# Tuning a nanobody against a YdhG-like domain-containing protein

The target was a YdhG-like domain-containing protein, possibly one domain of a longer chain. Its binding site combined a strand, the polar loop leading into it and a largely hydrophobic helical surface.

Target sequence: MPLRPAEGAPEKLIPVFQELKKLLVPFAAGLKVTDEPRHYALTGPSTPASRGKEVWFGGAVVAKRYVSFHLMPVYAFPDLLRNVSPALKQRMQGKSCFNFTRIDPELISELKRLVKSGYARFKKEGLISS

Starting nanobody: QVQLVESGGGLVQAGGSLRLSCAASGFTLIPFEEAWYRQAPGKEREWVAAIIILTGETKYADSVKGRFTISRDNAKNTVYLQMNSLKPEDTAVYYCYVFGRGHYWGQGTQVTVSA

Modelled complex:
Amino acid sequence: MPLRPAEGAPEKLIPVFQELKKLLVPFAAGLKVTDEPRHYALTGPSTPASRGKEVWFGGAVVAKRYVSFHLMPVYAFPDLLRNVSPALKQRMQGKSCFNFTRIDPELISELKRLVKSGYARFKKEGLISS
Amino acid sequence: QVQLVESGGGLVQAGGSLRLSCAASGFTLIPFEEAWYRQAPGKEREWVAAIIILTGETKYADSVKGRFTISRDNAKNTVYLQMNSLKPEDTAVYYCYVFGRGHYWGQGTQVTVSA
């Protein structure tokens, strides 16, 4: 089942989605962008390291009760999570998804740093080219 | 239209072996994880084994460690589960699972291990 925005999600989640989307926009150059009212995603083009397939970097999706923020570098390279605060870890669902119902400036700042680290790691591994 | 097609299930005597296959098609993105789950009658679906596609790292449930091996043929987009030293307790429907930009399940293949 592909990830899609949920029907009937509360409108109060839209500002949360917009703030989370802002964490990804700086990294959009050279990537394929999905930019929709409730769904933002960045996908890297194929590389030798990705065996000729595109690589999902991350995205934000308005779900039924929260906004899901997906950061795929931490799925592939869990060492990136080594210094993540307990508070941010409590927002995680699975290995690479962070769920938010409201904006917490401290957690958003921390997540912003994690996104930057994830991008750098995908570049280092040849999964994204500059 | 992503498709996952399992094969290789069947009836085998205890101590025997089977090799399950899961052929994936319709993905444009490299998956992050491929896994096998199983569900025995009257029990909840349980994780069996997984492989992280980008790193090749494999992991196994304690109940199958040393007996089962997950592997992948990248050219065929196919993941395998080699099941050795099978026990009646391994009897279940085995499901292929893929995580990419979404969660994808196969329809399952029956494995029956007779005493």
């Amino acid at each position: 089942m592909p990830l899609r925005p949920a029907e009937g999600a509360p409108e109060k989640l839209i500002p949360v989605f917009q703030e989370l989307k802002k964490l990804l926009v700086p990294f959009a150059a050279g990537l394929k962008v999905t930019d929709e009212p409730r769904h933002y995603a960045l996908t890297g083009p194929s590389t030798p390291a990705s065996r000729g397939k595109e690589v999902w970097f991350g995205g934000a999706v308005v779900a039924k009760r929260y906004v899901s923020f997906h950061l795929m570098p931490v799925y592939a390279f869990p060492d990136l999570l080594r210094n993540v605060s307990p508070a941010l870890k409590q927002r995680m669902q699975g290995k690479s998804c962070f769920n938010f119902t409201r904006i917490d400036p401290e957690l958003i700042s921390e997540l912003k740093r994690l996104v930057k680290s994830g991008y750098a790691r995908f570049k280092k591994e040849g999964l994204i080219s500059s | 239209q992503v498709q996952l097609v399992e094969s290789g299930g069947g009836l085998v005597q205890a101590g025997g072996s089977l090799r399950l296959s899961c052929a994936a098609s319709g993905f444009t993105l490299i998956p992050f994880e491929e896994a096998w789950y199983r569900q025995a009658p009257g029990k909840e679906r349980e994780w069996v084994a997984a492989i992280i596609i980008l790193t090749g790292e494999t992991k196994y449930a304690d109940s199958v460690k040393g007996r089962f091996t997950i592997s992948r043929d990248n050219a065929k987009n196919t993941v395998y589960l080699q099941m050795n030293s099978l026990k009646p307790e391994d009897t279940a429907v085995y499901y292929c699972y893929v995580f990419g930009r979404g969660h994808y399940w196969g329809q399952g293949t029956q494995v029956t291990v007779s005493a």

Residues are numbered sequentially along each chain, not by an antibody scheme. All structures were predicted, and each outcome came from comparing computed interfaces rather than from measurement.

Initially, the nanobody's first binding loop, CDR1, formed backbone hydrogen bonds with target E54 and set F32 against target W56, M72, Y75 and F122. CDR2 reached target R51 and L127, while CDR3 met target W56, M72, Y75 and the N-terminus. Each trial was compared with the reference, the best design up to that point.

## Trial 1: I52F and G102S

Together, I52F in CDR2 and G102S in CDR3 were predicted to strengthen binding, and both entered the reference. Position 52 only grazed target Y75 and K95 before and after, while S102 lost glycine's faint contact with the target's N-terminus. Elsewhere, binder F27 gained a backbone hydrogen bond to target K53, and binder I53 settled against target R51. The benefit may have been indirect, and neither substitution could be credited alone.

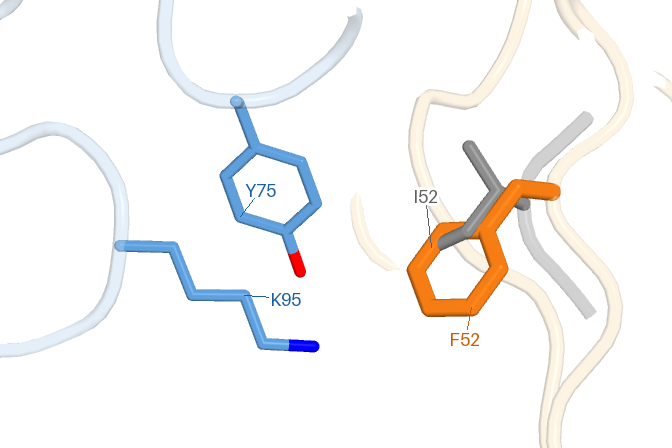
I52F is shown near target Y75 and K95, with the old side chain gray, the new one orange and target residues blue. Throughout, dashed lines are the polar contacts of just the one model drawn; the text follows the consensus of the predictions, so the two can differ.

## Trial 2: F32L and R101M

Pairing F32L in CDR1 with R101M in CDR3 sharply decreased predicted affinity. Leucine still reached target M72 and Y75 but lost W56 and A76, whereas M101 lay closer against target W56 than arginine had. Removing a broad ring from a hydrophobic patch was a plausible cause, though it was not isolated.

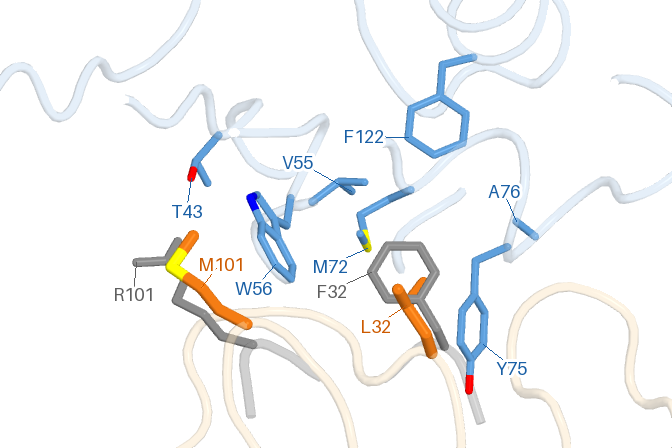
F32L and R101M are shown with target residues including W56, M72, Y75 and A76.

## Trial 3: L29F and I53V

With L29F in CDR1 and I53V in CDR2, the nanobody was less likely to bind, by the model. F29 kept contact with target E54 but exchanged V55 for T43, and the shorter V53 scarcely reached target R51. Either change could have been responsible.

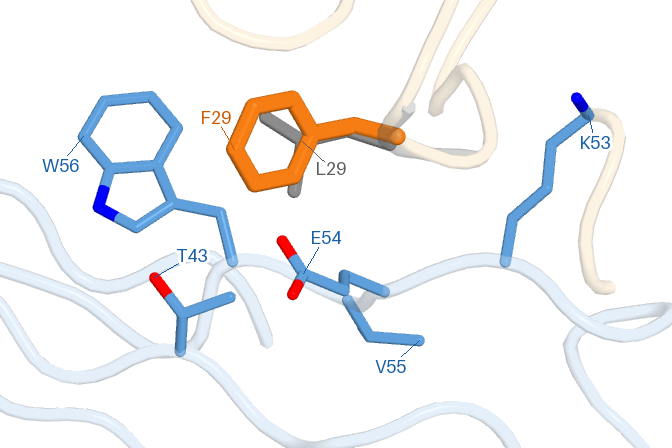
L29F is shown beside target T43, E54 and V55.

## Trial 4: L29F

On its own, L29F was predicted to weaken binding. The ring again touched target T43 at the expense of V55, suggesting that leucine fitted this strand better than a bulkier aromatic group.

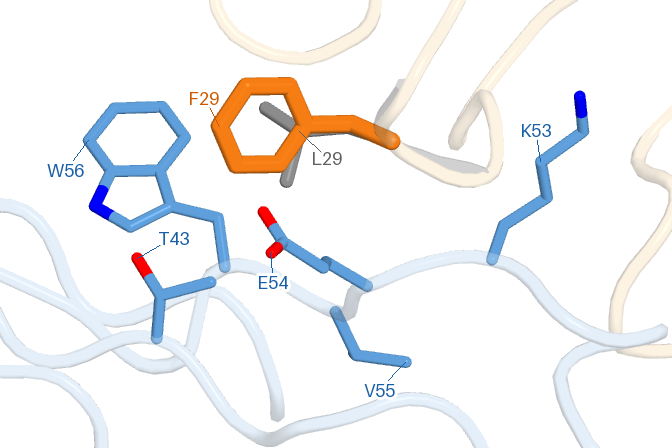
L29F appears with target T43 and the stretch from K53 to W56.

## Trial 5: T28I

The CDR1 substitution T28I was predicted to destabilize the complex. The backbone hydrogen bond from T28 to target E54 gave way to glancing contact with target K53 and E54. Side chains influence how a loop sits, so isoleucine may have shifted the backbone out of alignment.

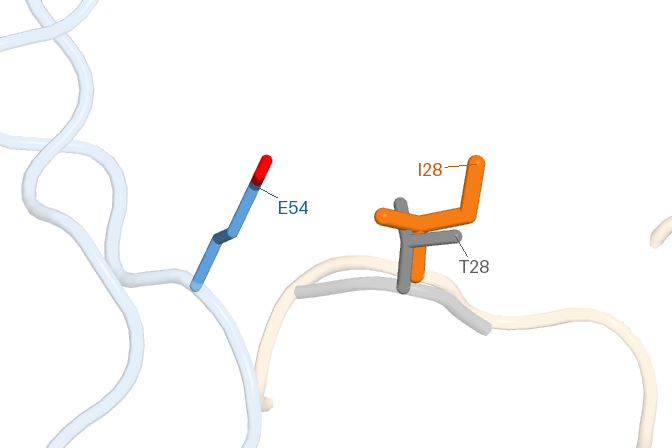
T28I is shown next to target E54.

## Trial 6: G100A

G100A in CDR3 was predicted to be helpful and was carried forward. Glycine and alanine both merely brushed target W56, so the contacts did not explain the gain. Alanine allows fewer backbone conformations and may have steadied the loop.

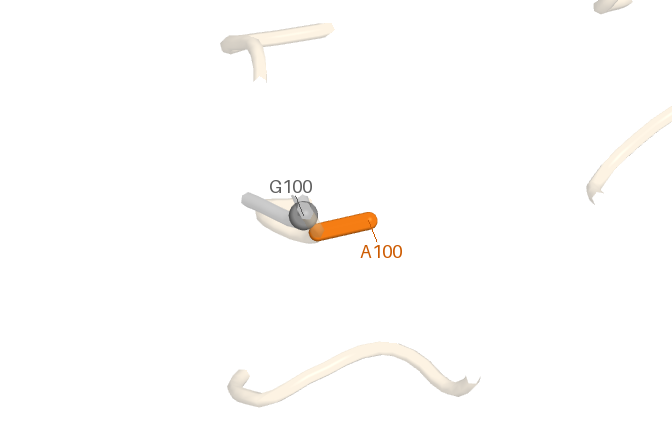
G100A is shown with no target residue near enough to draw.

## Trial 7: T55R

Predicted affinity increased with T55R in CDR2, which joined the reference. Threonine had rested against target F77. Arginine kept that contact, extended to P78 and hydrogen-bonded to the target backbone at Y75 and A76. Its long stem and donor-rich tip probably suited a helical surface offering both nonpolar side chains and backbone carbonyls. Framework N74 of the binder also gained a hydrogen bond to target R51.

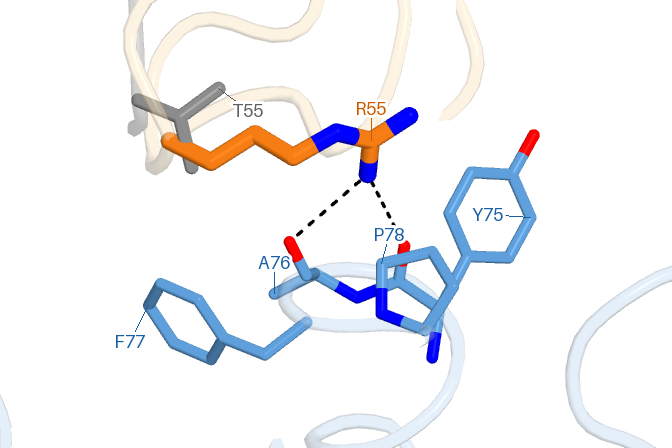
T55R is shown alongside target Y75, A76, F77 and P78.

## Trial 8: F52K and R55N

The CDR2 pair F52K and R55N was predicted to weaken binding greatly. In the reference, F52 lay against target Y75, and lysine replaced that packing with a hydrogen bond to its backbone. N55 retained the bond to target A76 and contact with F77, but lost Y75 and P78. The new polar contact apparently could not offset the combined losses.

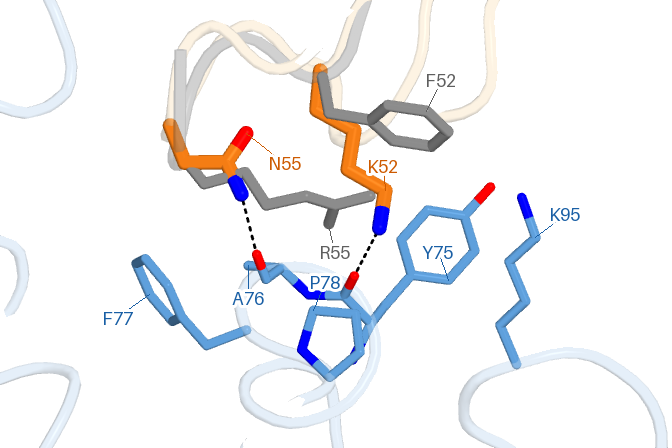
F52K and R55N are shown with target Y75 to P78 and K95.

## Trial 9: I53V and R55T

Combining I53V with the reversion R55T made the nanobody far less likely to bind, by the model. V53 traded packing against target R51 for a backbone hydrogen bond to it. T55 touched only target F77, giving up arginine's hydrogen bonds and its reach to P78. Given trial 7, the reversion probably contributed, while valine's share remained unknown.

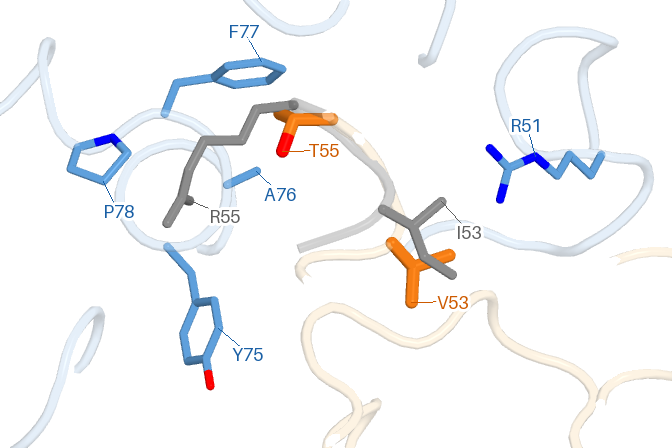
I53V and R55T appear with target R51 and Y75 to P78.

## Trial 10: F27A and F52S

F27A in CDR1 with F52S in CDR2 was predicted to destabilize the complex severely. A27 lost the backbone hydrogen bond to target K53, and S52 no longer reached target Y75. Binder R55, though unchanged, also lost its bonds to the target backbone. One or both rings may therefore have helped to position neighboring residues.

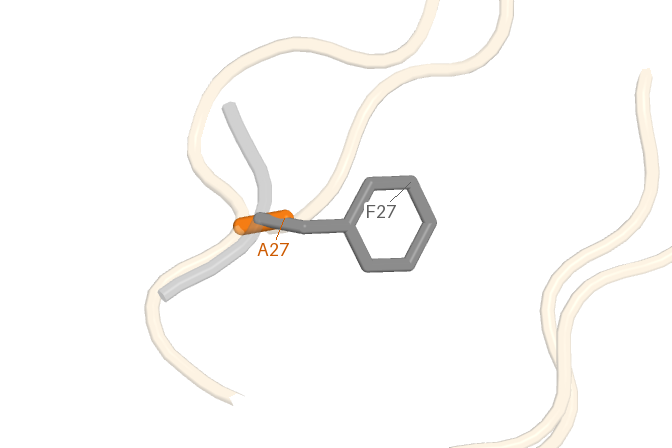
F27A is shown without target residues, none being close enough to draw.

## Trial 11: I53W

I53W in CDR2 was predicted to be harmful. Tryptophan preserved the contact with target R51 and added S50, but binder L29, F32 and R55 lost their packing against target V55, W56 and F77, respectively. Accommodating the large ring seemed to cost more than its new contacts returned.

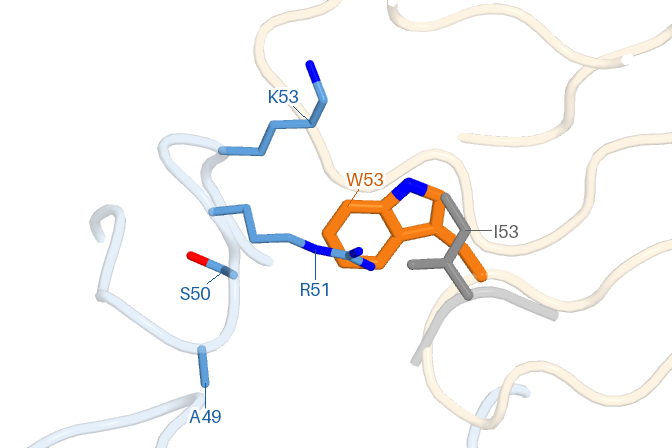
I53W is shown by target loop residues A49, S50, R51 and K53.

## Trial 12: R101E

The CDR3 charge reversal R101E was predicted to be harmless, but brought no clear gain and was not kept. Arginine had hydrogen-bonded to target T43 and leaned on W56, whereas glutamate lay against target M1 and P2. This suggested that a positive charge was not essential here.

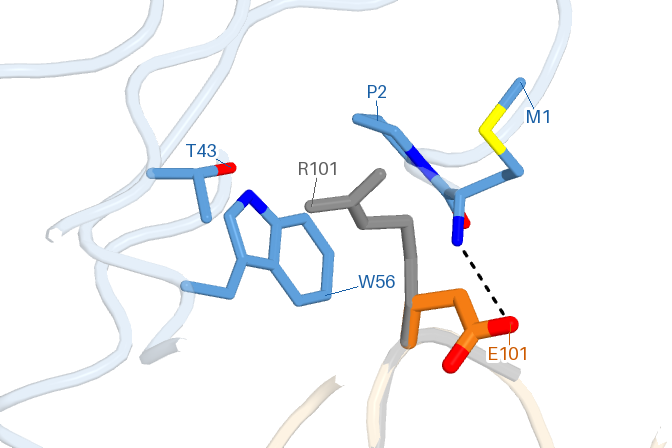
R101E is shown with target M1, P2, T43 and W56.

## Trial 13: I30E

Predicted affinity decreased with I30E in CDR1. Isoleucine had nestled among target S50, R51 and V55. Glutamate kept the S50 contact and the backbone bond to target E54, and formed a salt bridge with R51, but lost V55. Nearby, binder F27 lost its bond to target K53. The salt bridge probably did not repay the lost packing and the cost of stripping water from a charge.

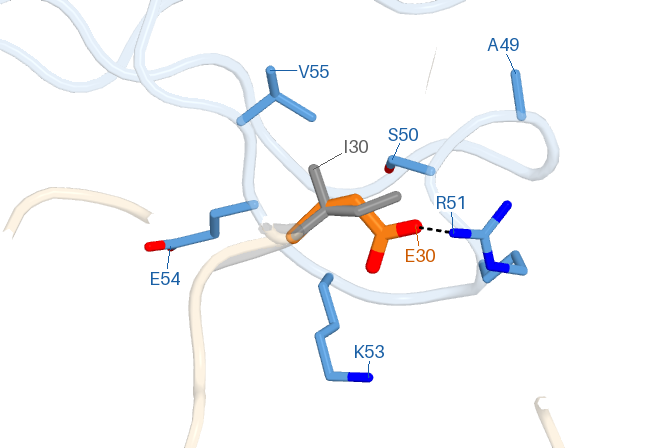
I30E appears among target residues including S50, R51, E54 and V55.

## Trial 14: R55K

R55K in CDR2 was predicted to weaken binding. Lysine still touched target F77 but neither reached P78 nor bonded to the backbone of Y75 and A76. Since the charge was unchanged, arginine's advantage likely lay in its reach and hydrogen-bonding geometry.

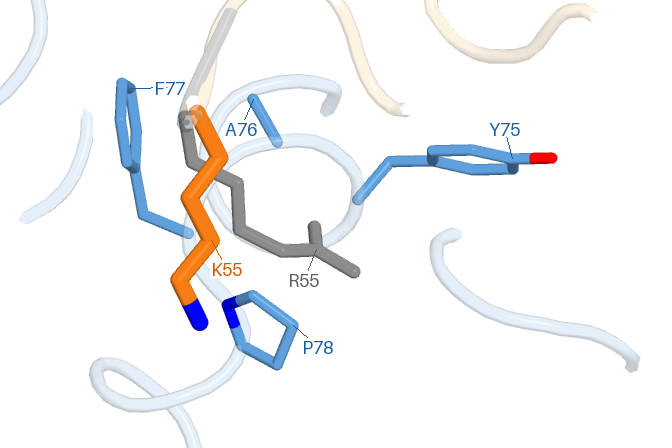
R55K is shown beside target Y75, A76, F77 and P78.

## Trial 15: L29I and E33Y

The CDR1 substitutions L29I and E33Y were together predicted to be very harmful. I29 stayed against target E54 but lost V55. E33 had made a hydrogen bond to target Y75 and a salt bridge to K95, and tyrosine only rested against them. Losing these polar links may have mattered, but the effect could not be separated from that of L29I.

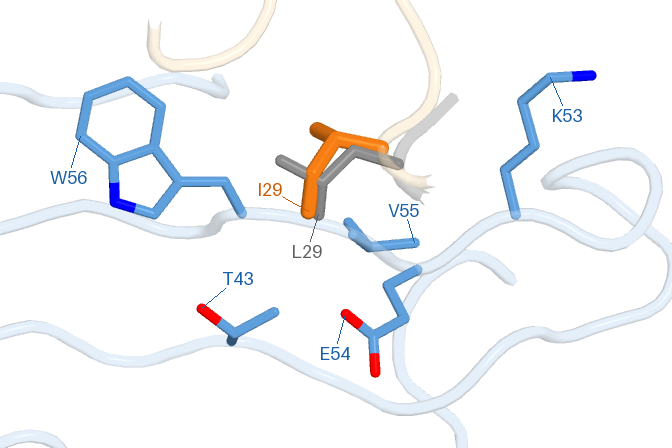
L29I is shown near target T43, E54 and V55.

## Trial 16: L54Y

L54Y in CDR2 caused a large decrease in predicted affinity. Leucine had touched target A76 and L127, and tyrosine kept both while adding V55 and F77, so the contacts did not explain the result. Crowding or a poorly satisfied hydroxyl group were possible causes.

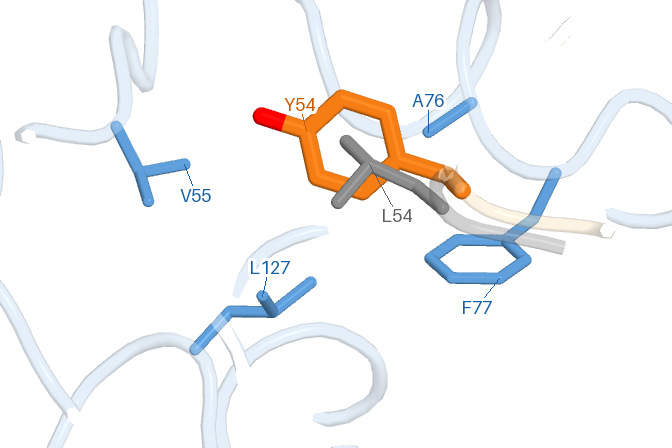
L54Y is shown with target V55, A76, F77 and L127.

## The final design

The best design came from trial 7 and carried I52F, T55R, G100A and G102S. By the model, it was far more likely to bind than the starting nanobody, and its interface was predicted with confidence.

Final sequence: QVQLVESGGGLVQAGGSLRLSCAASGFTLIPFEEAWYRQAPGKEREWVAAIFILRGETKYADSVKGRFTISRDNAKNTVYLQMNSLKPEDTAVYYCYVFARSHYWGQGTQVTVSA

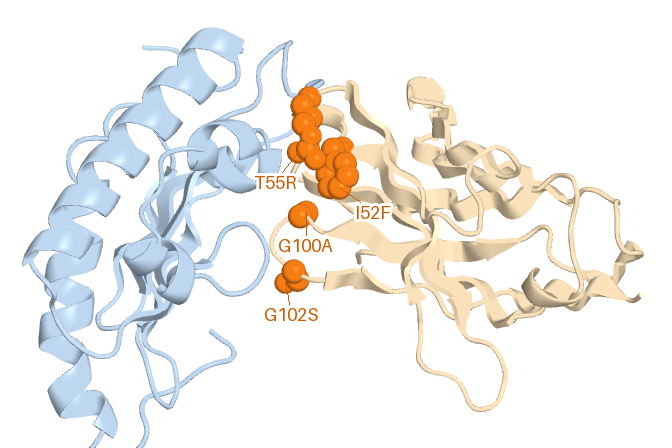
The final complex is shown with the target pale blue, the binder pale orange and side chains that differ from the start as orange spheres.

## What this target wants from a binder

Along the target's loop and strand, the predictions favored backbone pairing of binder T28 and I30 with target E54, with aliphatic L29 and I30 covering target V55. On the helical surface, the favored designs kept aromatic F32 and F52 against target Y75, and acidic E33 paired with target K95, although these positions were changed only in combination with others.

The clearest preference was for arginine at binder position 55, where it could lie along target F77 and P78 while bonding to the nearby backbone. In CDR3, alanine was favored over glycine at 100, and position 101 tolerated either charge.

The predictions argued against bulky aromatics at binder positions 29, 53 and 54, isoleucine at 28, glutamate at 30 and lysine at 55. They favored side chains that preserved the surrounding fit over those that simply touched more of the target.